Minibinder designs against a bacterial DUF2703 domain-containing protein

Target sequence: MNTKTLDLLFLEVDMSNSGKKSCAACDTVTEKLDSTLKVAQPILAEAGYEVRVNRILVSTIEQANQLGFYASPTLRLADAEVSPLHVPGSDARVWHWGGKEFSDPPVGMLLDLLLRGVPKDVDTLKDRELREIPEYVKNYLLPDGRSSEASCRSCG

Starting binder: NAIKEFLKLFIEFFKEQKENGGEDIEEAYFEFLDLFELAVRKLPNLKEKIYRQLRIQARKYLDEEEYEVIMKRYEEYRRRQ

Structure prediction before any mutation:
Amino acid sequence: MNTKTLDLLFLEVDMSNSGKKSCAACDTVTEKLDSTLKVAQPILAEAGYEVRVNRILVSTIEQANQLGFYASPTLRLADAEVSPLHVPGSDARVWHWGGKEFSDPPVGMLLDLLLRGVPKDVDTLKDRELREIPEYVKNYLLPDGRSSEASCRSCG
Amino acid sequence: NAIKEFLKLFIEFFKEQKENGGEDIEEAYFEFLDLFELAVRKLPNLKEKIYRQLRIQARKYLDEEEYEVIMKRYEEYRRRQ
Repeated sequence: MNTKTLDLLFLEVDMSNSGKKSCAACDTVTEKLDSTLKVAQPILAEAGYEVRVNRILVSTIEQANQLGFYASPTLRLADAEVSPLHVPGSDARVWHWGGKEFSDPPVGMLLDLLLRGVPKDVDTLKDRELREIPEYVKNYLLPDGRSSEASCRSCG
Repeated sequence: NAIKEFLKLFIEFFKEQKENGGEDIEEAYFEFLDLFELAVRKLPNLKEKIYRQLRIQARKYLDEEEYEVIMKRYEEYRRRQ
């Protein structure tokens, strides 16, 4: 049986300059993640997956920019990511998920992250992403090969 | 049993959404359905075990209104599959 590793990145800010080892929010996420994995990992293993948690300490602004790290902590698995909102002047974090606000990371959010990390079903055409053809490509496909300036130039 | 504990998480998630949001049971159901559908889709080899265990855990831990919302609407979803 081939077991596929799901590499979950746990990104947290380096608190060394403030004299702390970690932030309270990071400790809370660690606890919630551990408890969620205790229940989820056996099921994932039965399906052929093993979750490996990789902690990354973000120590510089350059490193943060390279990793796309904008909130501490950040959990990232494959194409999925969850992170909190920071309240200026407070140690508190606000987690937005499912249209609701939470002071602590909800277990459903963590479970959703883990499940999204499982590879898509290869046999379904629904895994085909619905993509918009960029406007500049549409313009080349027109009979003249060009359209008006009104076409969005900055659309991603 | 791992599947039993896994589905208990889903049931507790549903109850948490219902209580925490202050919204009606409909919103809690939609959040539950989204997460549950994801699990079934991502773990197809466990699909039937997950369906069976959901029914058992829902009957065990949900009140009558909660059970009706989850199971009736979920049966409609399954019928379309």

All structures and effects on binding described here come from computer prediction, not laboratory measurement.

1. The first design applies p.Glu5His/p.Leu38Ile/p.Lys42Gly to the starting binder, the initial reference. Glu5 grazes target Val39, Leu38 rests on target Asp112, Leu115 and Arg116, and Lys42 hydrogen-bonds to the backbone of target Arg116 and Val118. With these changes, the binder likely ranks far below the reference in predicted binding. No reliable pose emerges. Glycine cannot replace the lysine's side-chain hydrogen bonds, which may contribute.

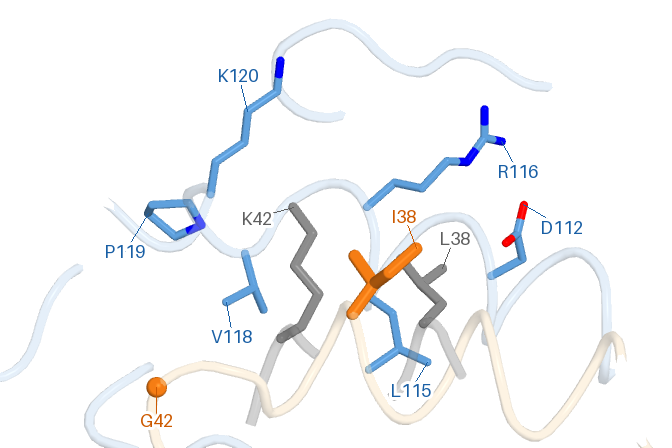
Binder changes p.Leu38Ile/p.Lys42Gly near target Leu115, Arg116 and Val118, with old side chains gray, new ones orange and target residues blue. Each close-up shows one of several predicted models, with close polar atoms joined by dashes; a bond that most other predictions lack is treated as absent in the text.

2. In p.Glu12Gln/p.Asp34Tyr/p.Lys42Arg, only the lysine, on helix 2, starts with steady target contacts. Relative to the reference, this design is predicted to bind better, and it becomes the reference. Arg42 hydrogen-bonds to the backbone of target Leu115 as well as Arg116 and Val118, despite the like charge of target Lys120 nearby. Tyr34 hydrogen-bonds to target Asp112, while Gln12 makes no lasting contact. Arginine's extra donors and tyrosine's reach could both help.

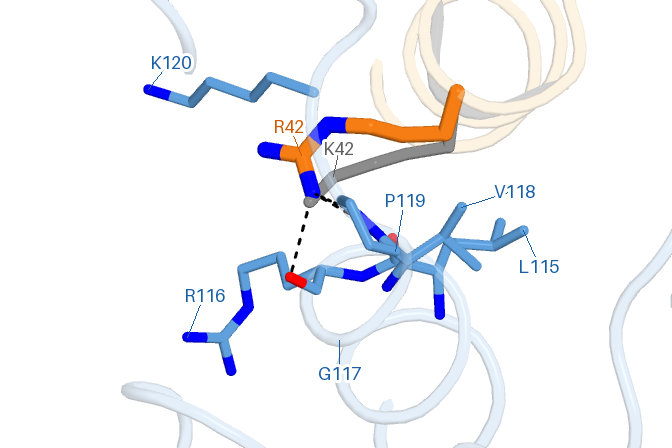
Binder change p.Lys42Arg beside target Leu115, Arg116, Val118 and Lys120.

3. The changes p.Phe13Gln/p.Leu38Asp/p.Ala39Leu/p.Pro44Arg replace Phe13, which lies against target Trp97 and Gly108, Leu38 and Ala39, both on target Leu115, and Pro44, by target Asp121. Binding is predicted to weaken sharply, and the complex cannot be modelled with confidence. Polar groups at 13 and 38 probably spoil hydrophobic packing, and leucine may crowd position 39.

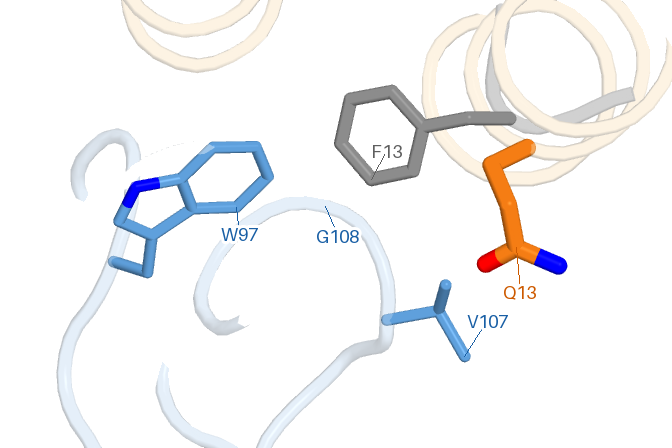
Binder change p.Phe13Gln near target Trp97, Val107 and Gly108.

4. Before p.Glu23Lys/p.Arg41Asp, the loop residue Glu23 forms a salt bridge with target Lys100, and Arg41 has no regular partner. With this pair, the binder is expected to rank above the reference, and both changes are kept. Lys23 simply lies against target Lys100, and Asp41 brushes target Lys120. Removing a positive charge near Lys120 may help, but the contacts do not clearly explain a gain that comes with a lost salt bridge.

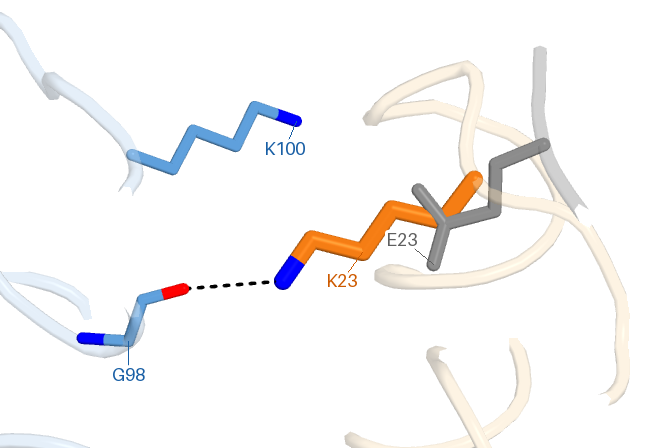
Binder change p.Glu23Lys near target Gly98 and Lys100.

5. In p.Phe10Leu/p.Ile11Val/p.Gly21Ala/p.Pro44Gly, Phe10 sits on target Leu111 and Gly21 makes a backbone hydrogen bond to target Lys100, while Ile11 and Pro44 now have no steady contact. This design is predicted to bind better than the reference and takes its place. Leu10 only grazes target Leu111, and the other new residues have no lasting partners. However, binder Phe6 gains target Leu111, Phe13 gains target Pro106, and Gln17 hydrogen-bonds to target Lys100, suggesting that helix 1 settles more favorably.

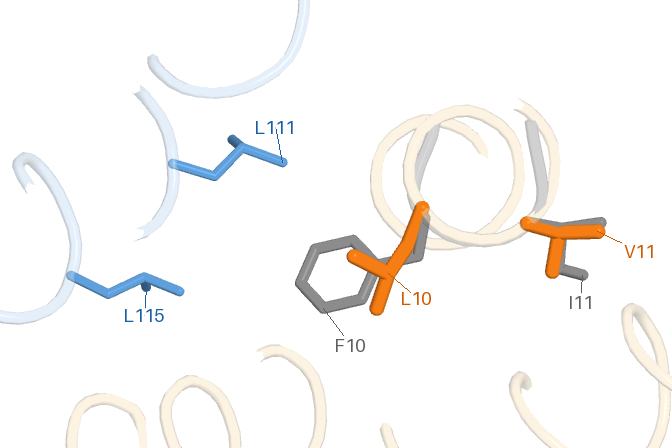
Binder changes p.Phe10Leu/p.Ile11Val near target Leu111 and Leu115.

6. Next is p.Glu5Asp/p.Glu31Trp/p.Leu46Tyr. Glu5 skims target Val39, Glu31 touches target Trp97 and pairs with target Lys100, and Leu46 lies on target Glu46 and Ala47. Predicted binding weakens greatly. Trp31 and Tyr46 hydrogen-bond to the backbone of target Gly98 and Glu46, respectively, but the pose shifts. The salt bridges from position 31 and from binder Lys49 to target Glu46 disappear, so the larger rings may cost more than they add.

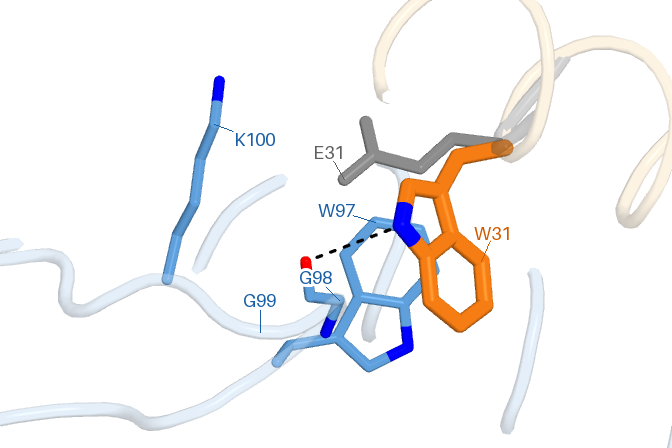
Binder change p.Glu31Trp near target Trp97, Gly98 and Lys100.

7. In p.Ile3Met/p.Leu7Met/p.Phe13Met/p.Glu31Asp, Ile3 contacts target Ile43 and Glu46, Leu7 has no partner, Phe13 spans target Trp97 and Pro106 to Gly108, and Glu31 pairs with target Lys100. The binder likely ranks below the reference in computed binding. Asp31 preserves the salt bridge, but Met3 keeps only target Ile43 and Met13 only target Gly108. Flexible methionine seems to cover less of this surface than the flat ring does.

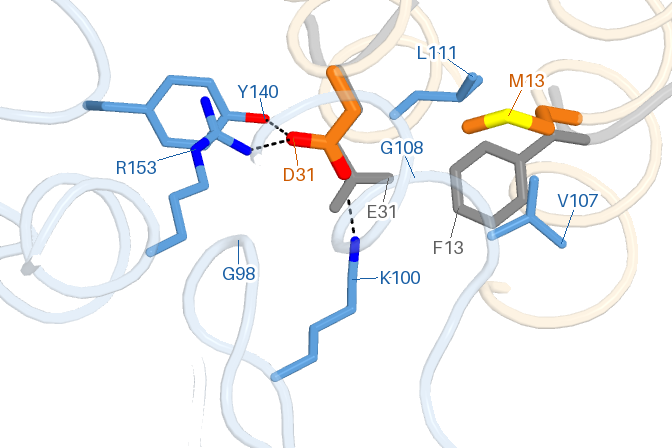
Binder changes p.Phe13Met/p.Glu31Asp near target Lys100, Val107 and Gly108.

8. The set p.Glu5Asp/p.Leu10Asp/p.Leu35Met/p.Ala39Val alters light contacts from Glu5 to target Val39 and Leu10 to target Leu111. Leu35 nestles among target Trp97, Gly108, Leu111 and Asp112, and Ala39 meets target Leu115. Relative to the reference, the design is predicted to bind far worse, with no dependable pose. A carboxylate beside target Leu111 is one plausible cause, and altered shapes at 35 and 39 are another.

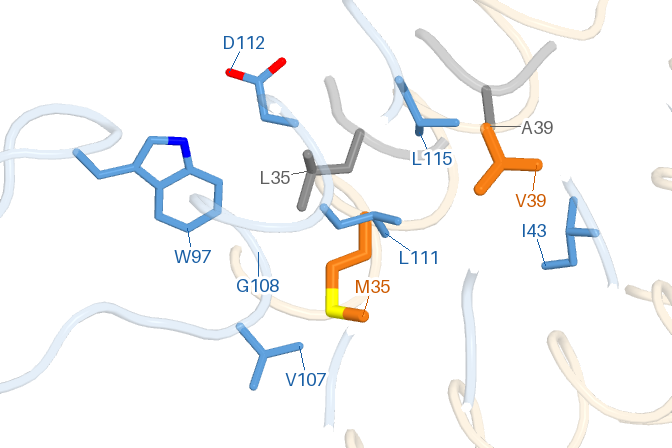
Binder changes p.Leu35Met/p.Ala39Val near target Trp97, Leu111 and Leu115.

9. In p.Leu9Asp/p.Glu27Arg/p.Leu35Phe/p.Asn45Leu, Leu9 covers target Val39, Val107 and Leu111, and Glu27 brushes target Gly98 and Lys100. Leu35 lies by target Trp97 and Leu111, and Asn45 hydrogen-bonds to the backbone of target Ala47. Binding is expected to weaken severely, and no convincing complex forms. Asp9 would bury a charge in a hydrophobic patch, while Phe35 may not fit the leucine's space.

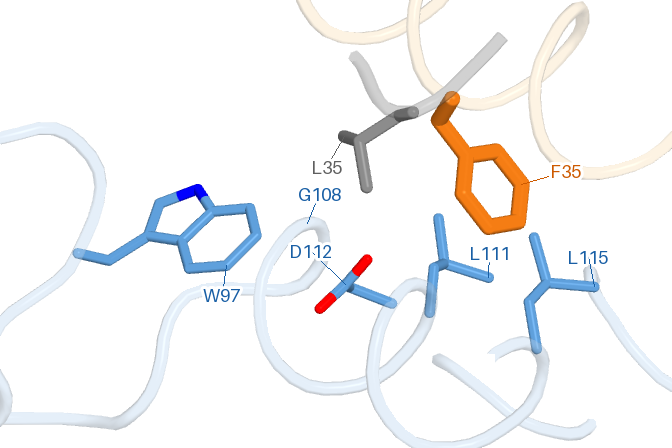
Binder change p.Leu35Phe near target Trp97, Gly108 and Leu111.

10. The changes p.Glu31Ile/p.Asp41Glu/p.Arg42Glu/p.Asn45Val involve Glu31's salt bridge to target Lys100, Asp41's light touch on target Lys120, and the hydrogen bonds from Arg42 and Asn45 to the target backbone. With them, the binder is predicted to rank far below the reference. Its placement is uncertain. Glutamate might appear suited to target Arg116 and Lys120, but its side chain cannot donate hydrogen bonds to backbone carbonyls. Ile31 and Val45 also give up polar groups.

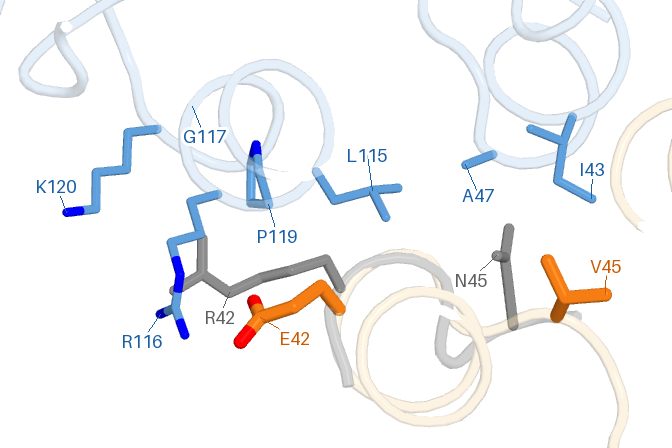
Binder changes p.Arg42Glu/p.Asn45Val near target Ala47, Leu115, Arg116 and Lys120.

11. Before p.Glu27Val/p.Leu46Arg, Glu27 skims target Gly98 and Lys100, and Leu46 rests on target Glu46 and Ala47. Relative to the reference, this design is expected to bind worse. Val27 keeps the same faint contacts, but Arg46 finds no steady partner, even with target Glu46 available. Binder Asn45 loses its hydrogen bond and Leu43 leaves target Val118, suggesting that leucine helps seat this loop.

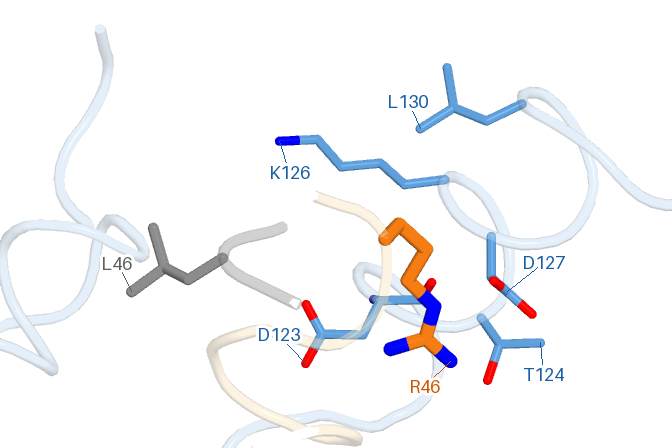
Binder change p.Leu46Arg with target Asp123, Lys126 and Asp127.

12. In p.Ile3Met/p.Phe13Ala/p.Lys49Arg, Ile3 touches target Ile43 and Glu46, Phe13 covers the patch around target Trp97, and Lys49 on helix 3 pairs with target Glu46. Binding weakens in the prediction. Arg49 retains the salt bridge, Met3 keeps only target Ile43, and Ala13 reaches only target Val107. Binder Glu16 gains a salt bridge to target Lys32, but Gln17 and Glu31 lose their bonds to target Lys100. The missing ring is a likely contributor.

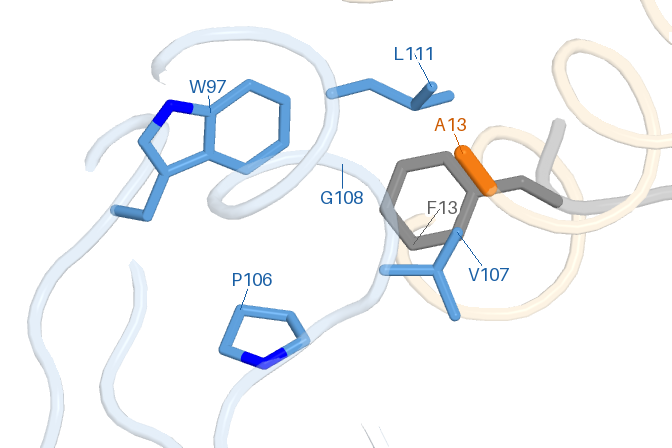
Binder change p.Phe13Ala near target Trp97, Pro106, Val107 and Gly108.

13. The pair p.Leu38Gln/p.Leu43Tyr replaces Leu38, on target Asp112, Leu115 and Arg116, and Leu43, among target Ile43, Ala47, Leu115 and Val118. The binder is expected to rank far below the reference, and no trustworthy pose is found. Glutamine may be too polar beside target Leu115, or tyrosine too large for the hydrophobic hollow.

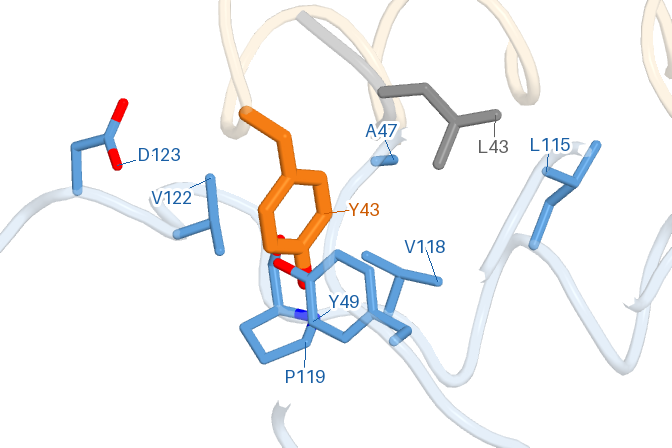
Binder change p.Leu43Tyr near target Ala47, Leu115 and Val118.

14. In p.Glu5Ser/p.Glu27Asp/p.Asp41Leu/p.Asn45Tyr, the acidic residues graze target Val39, Lys100 and Lys120, respectively, while Asn45 bonds to the backbone of target Ala47. The design is predicted to bind much worse than the reference. Ser5, Asp27 and Leu41 make only faint contacts. Tyr45 hydrogen-bonds to the backbone of target Glu46 and Ala47, yet binder Leu43 and Leu46 lose packing and Lys49 loses its salt bridge. The ring may disturb the loop.

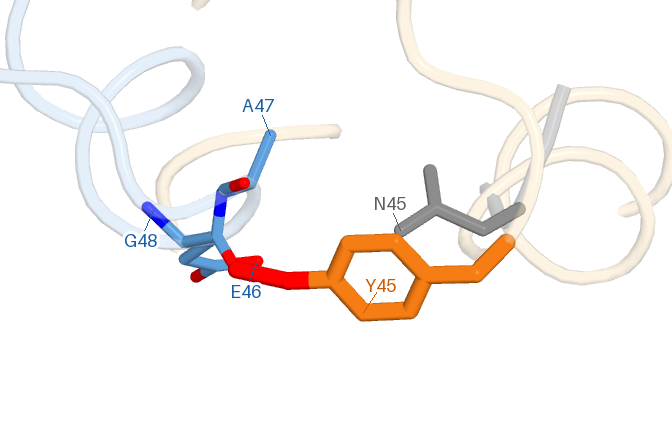
Binder change p.Asn45Tyr near target Glu46, Ala47 and Gly48.

15. The changes p.Arg42Phe/p.Lys49Asn replace the arginine bonded to the backbone of target Leu115, Arg116 and Val118, and the lysine paired with target Glu46. Modelled binding weakens greatly. Phe42 lies among target Ile43, Leu44, Ala47, Leu115 and Val118, Asn49 has no steady partner, and binder Leu35, Ala39 and Leu43 each lose some packing. The new hydrophobic contacts apparently cannot repay these losses.

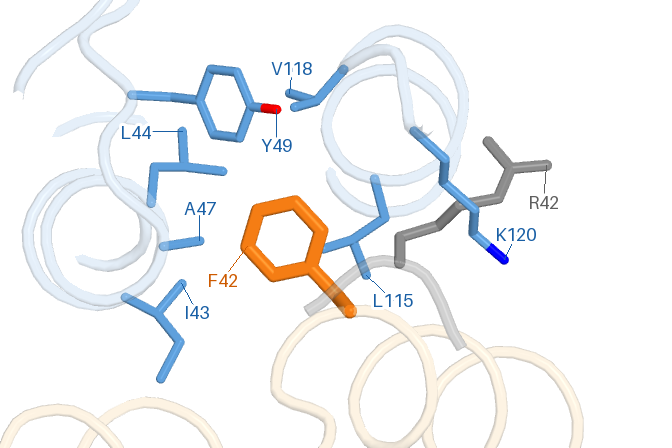
Binder change p.Arg42Phe near target Ile43, Ala47, Leu115 and Val118.

16. In p.Lys8Gln/p.Phe13Ala/p.Asn45Pro/p.Glu75Asn, Lys8 and Glu75 have no target partners, Phe13 covers target Trp97 and Pro106 to Gly108, and Asn45 bonds to target Ala47. With these changes, the binder likely ranks below the reference in predicted binding. Of the new residues, only Ala13 makes steady contact, with target Val107. As in design 12, binder Gln17 and Glu31 lose their bonds to target Lys100, suggesting that the ring helps position its neighbors.

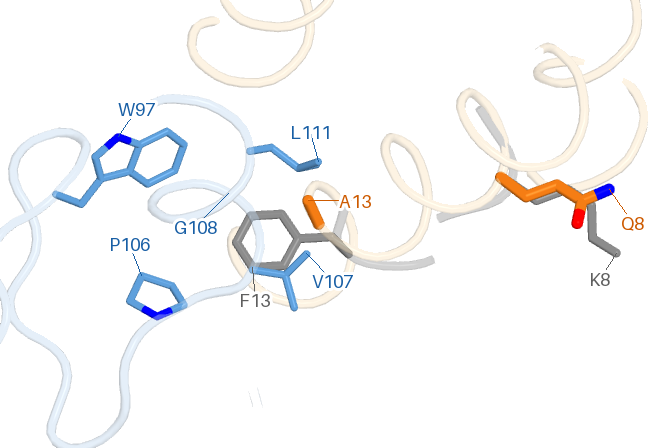
Binder changes p.Lys8Gln/p.Phe13Ala near target Trp97, Val107 and Leu111.

Design 5 is the best overall, combining its own changes with those of designs 2 and 4. It has a confidently modelled interface and is predicted to bind far better than the starting binder.

Final binder: NAIKEFLKLLVQFFKEQKENAGKDIEEAYFEFLYLFELAVDRLGNLKEKIYRQLRIQARKYLDEEEYEVIMKRYEEYRRRQ

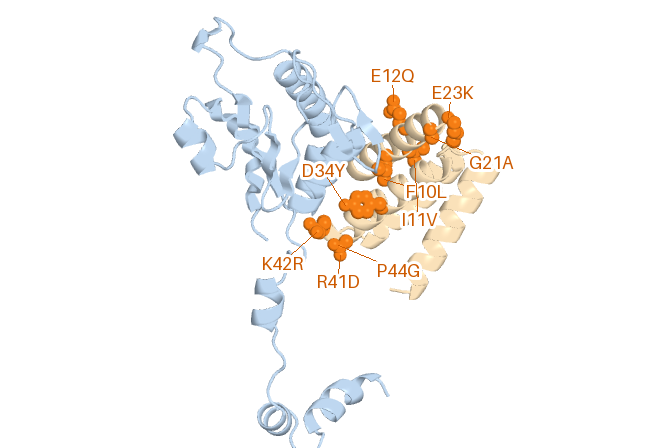
The final complex, with the target pale blue, the binder pale orange and side chains that differ from the start as orange spheres.

No change is tested alone, so preferences at single positions are inferences. The predictions favor a hydrophobic binder face: Ile3, Phe6 and Leu9 along target Val39, Ile43 and Leu111, the Phe13 ring by target Trp97, and Leu35, Leu38, a small Ala39 and Leu43 around target Leu111 and Leu115. Binder Leu46 extends this packing to target Ala47.

Around that face, they favor long, basic Arg42 against the backbone of target Leu115, Arg116 and Val118, Tyr34 at target Asp112, and compact, polar Asn45 at target Ala47. Binder Gln17 and acidic Glu31 suit target Lys100, and basic Lys49 suits target Glu46. They disfavor charged or polar replacements on the hydrophobic face, loss of the Phe13 ring or the hydrogen-bond donors at 42, and bulky rings at binder positions 31, 35, 42, 43, 45 and 46, even where these add contacts.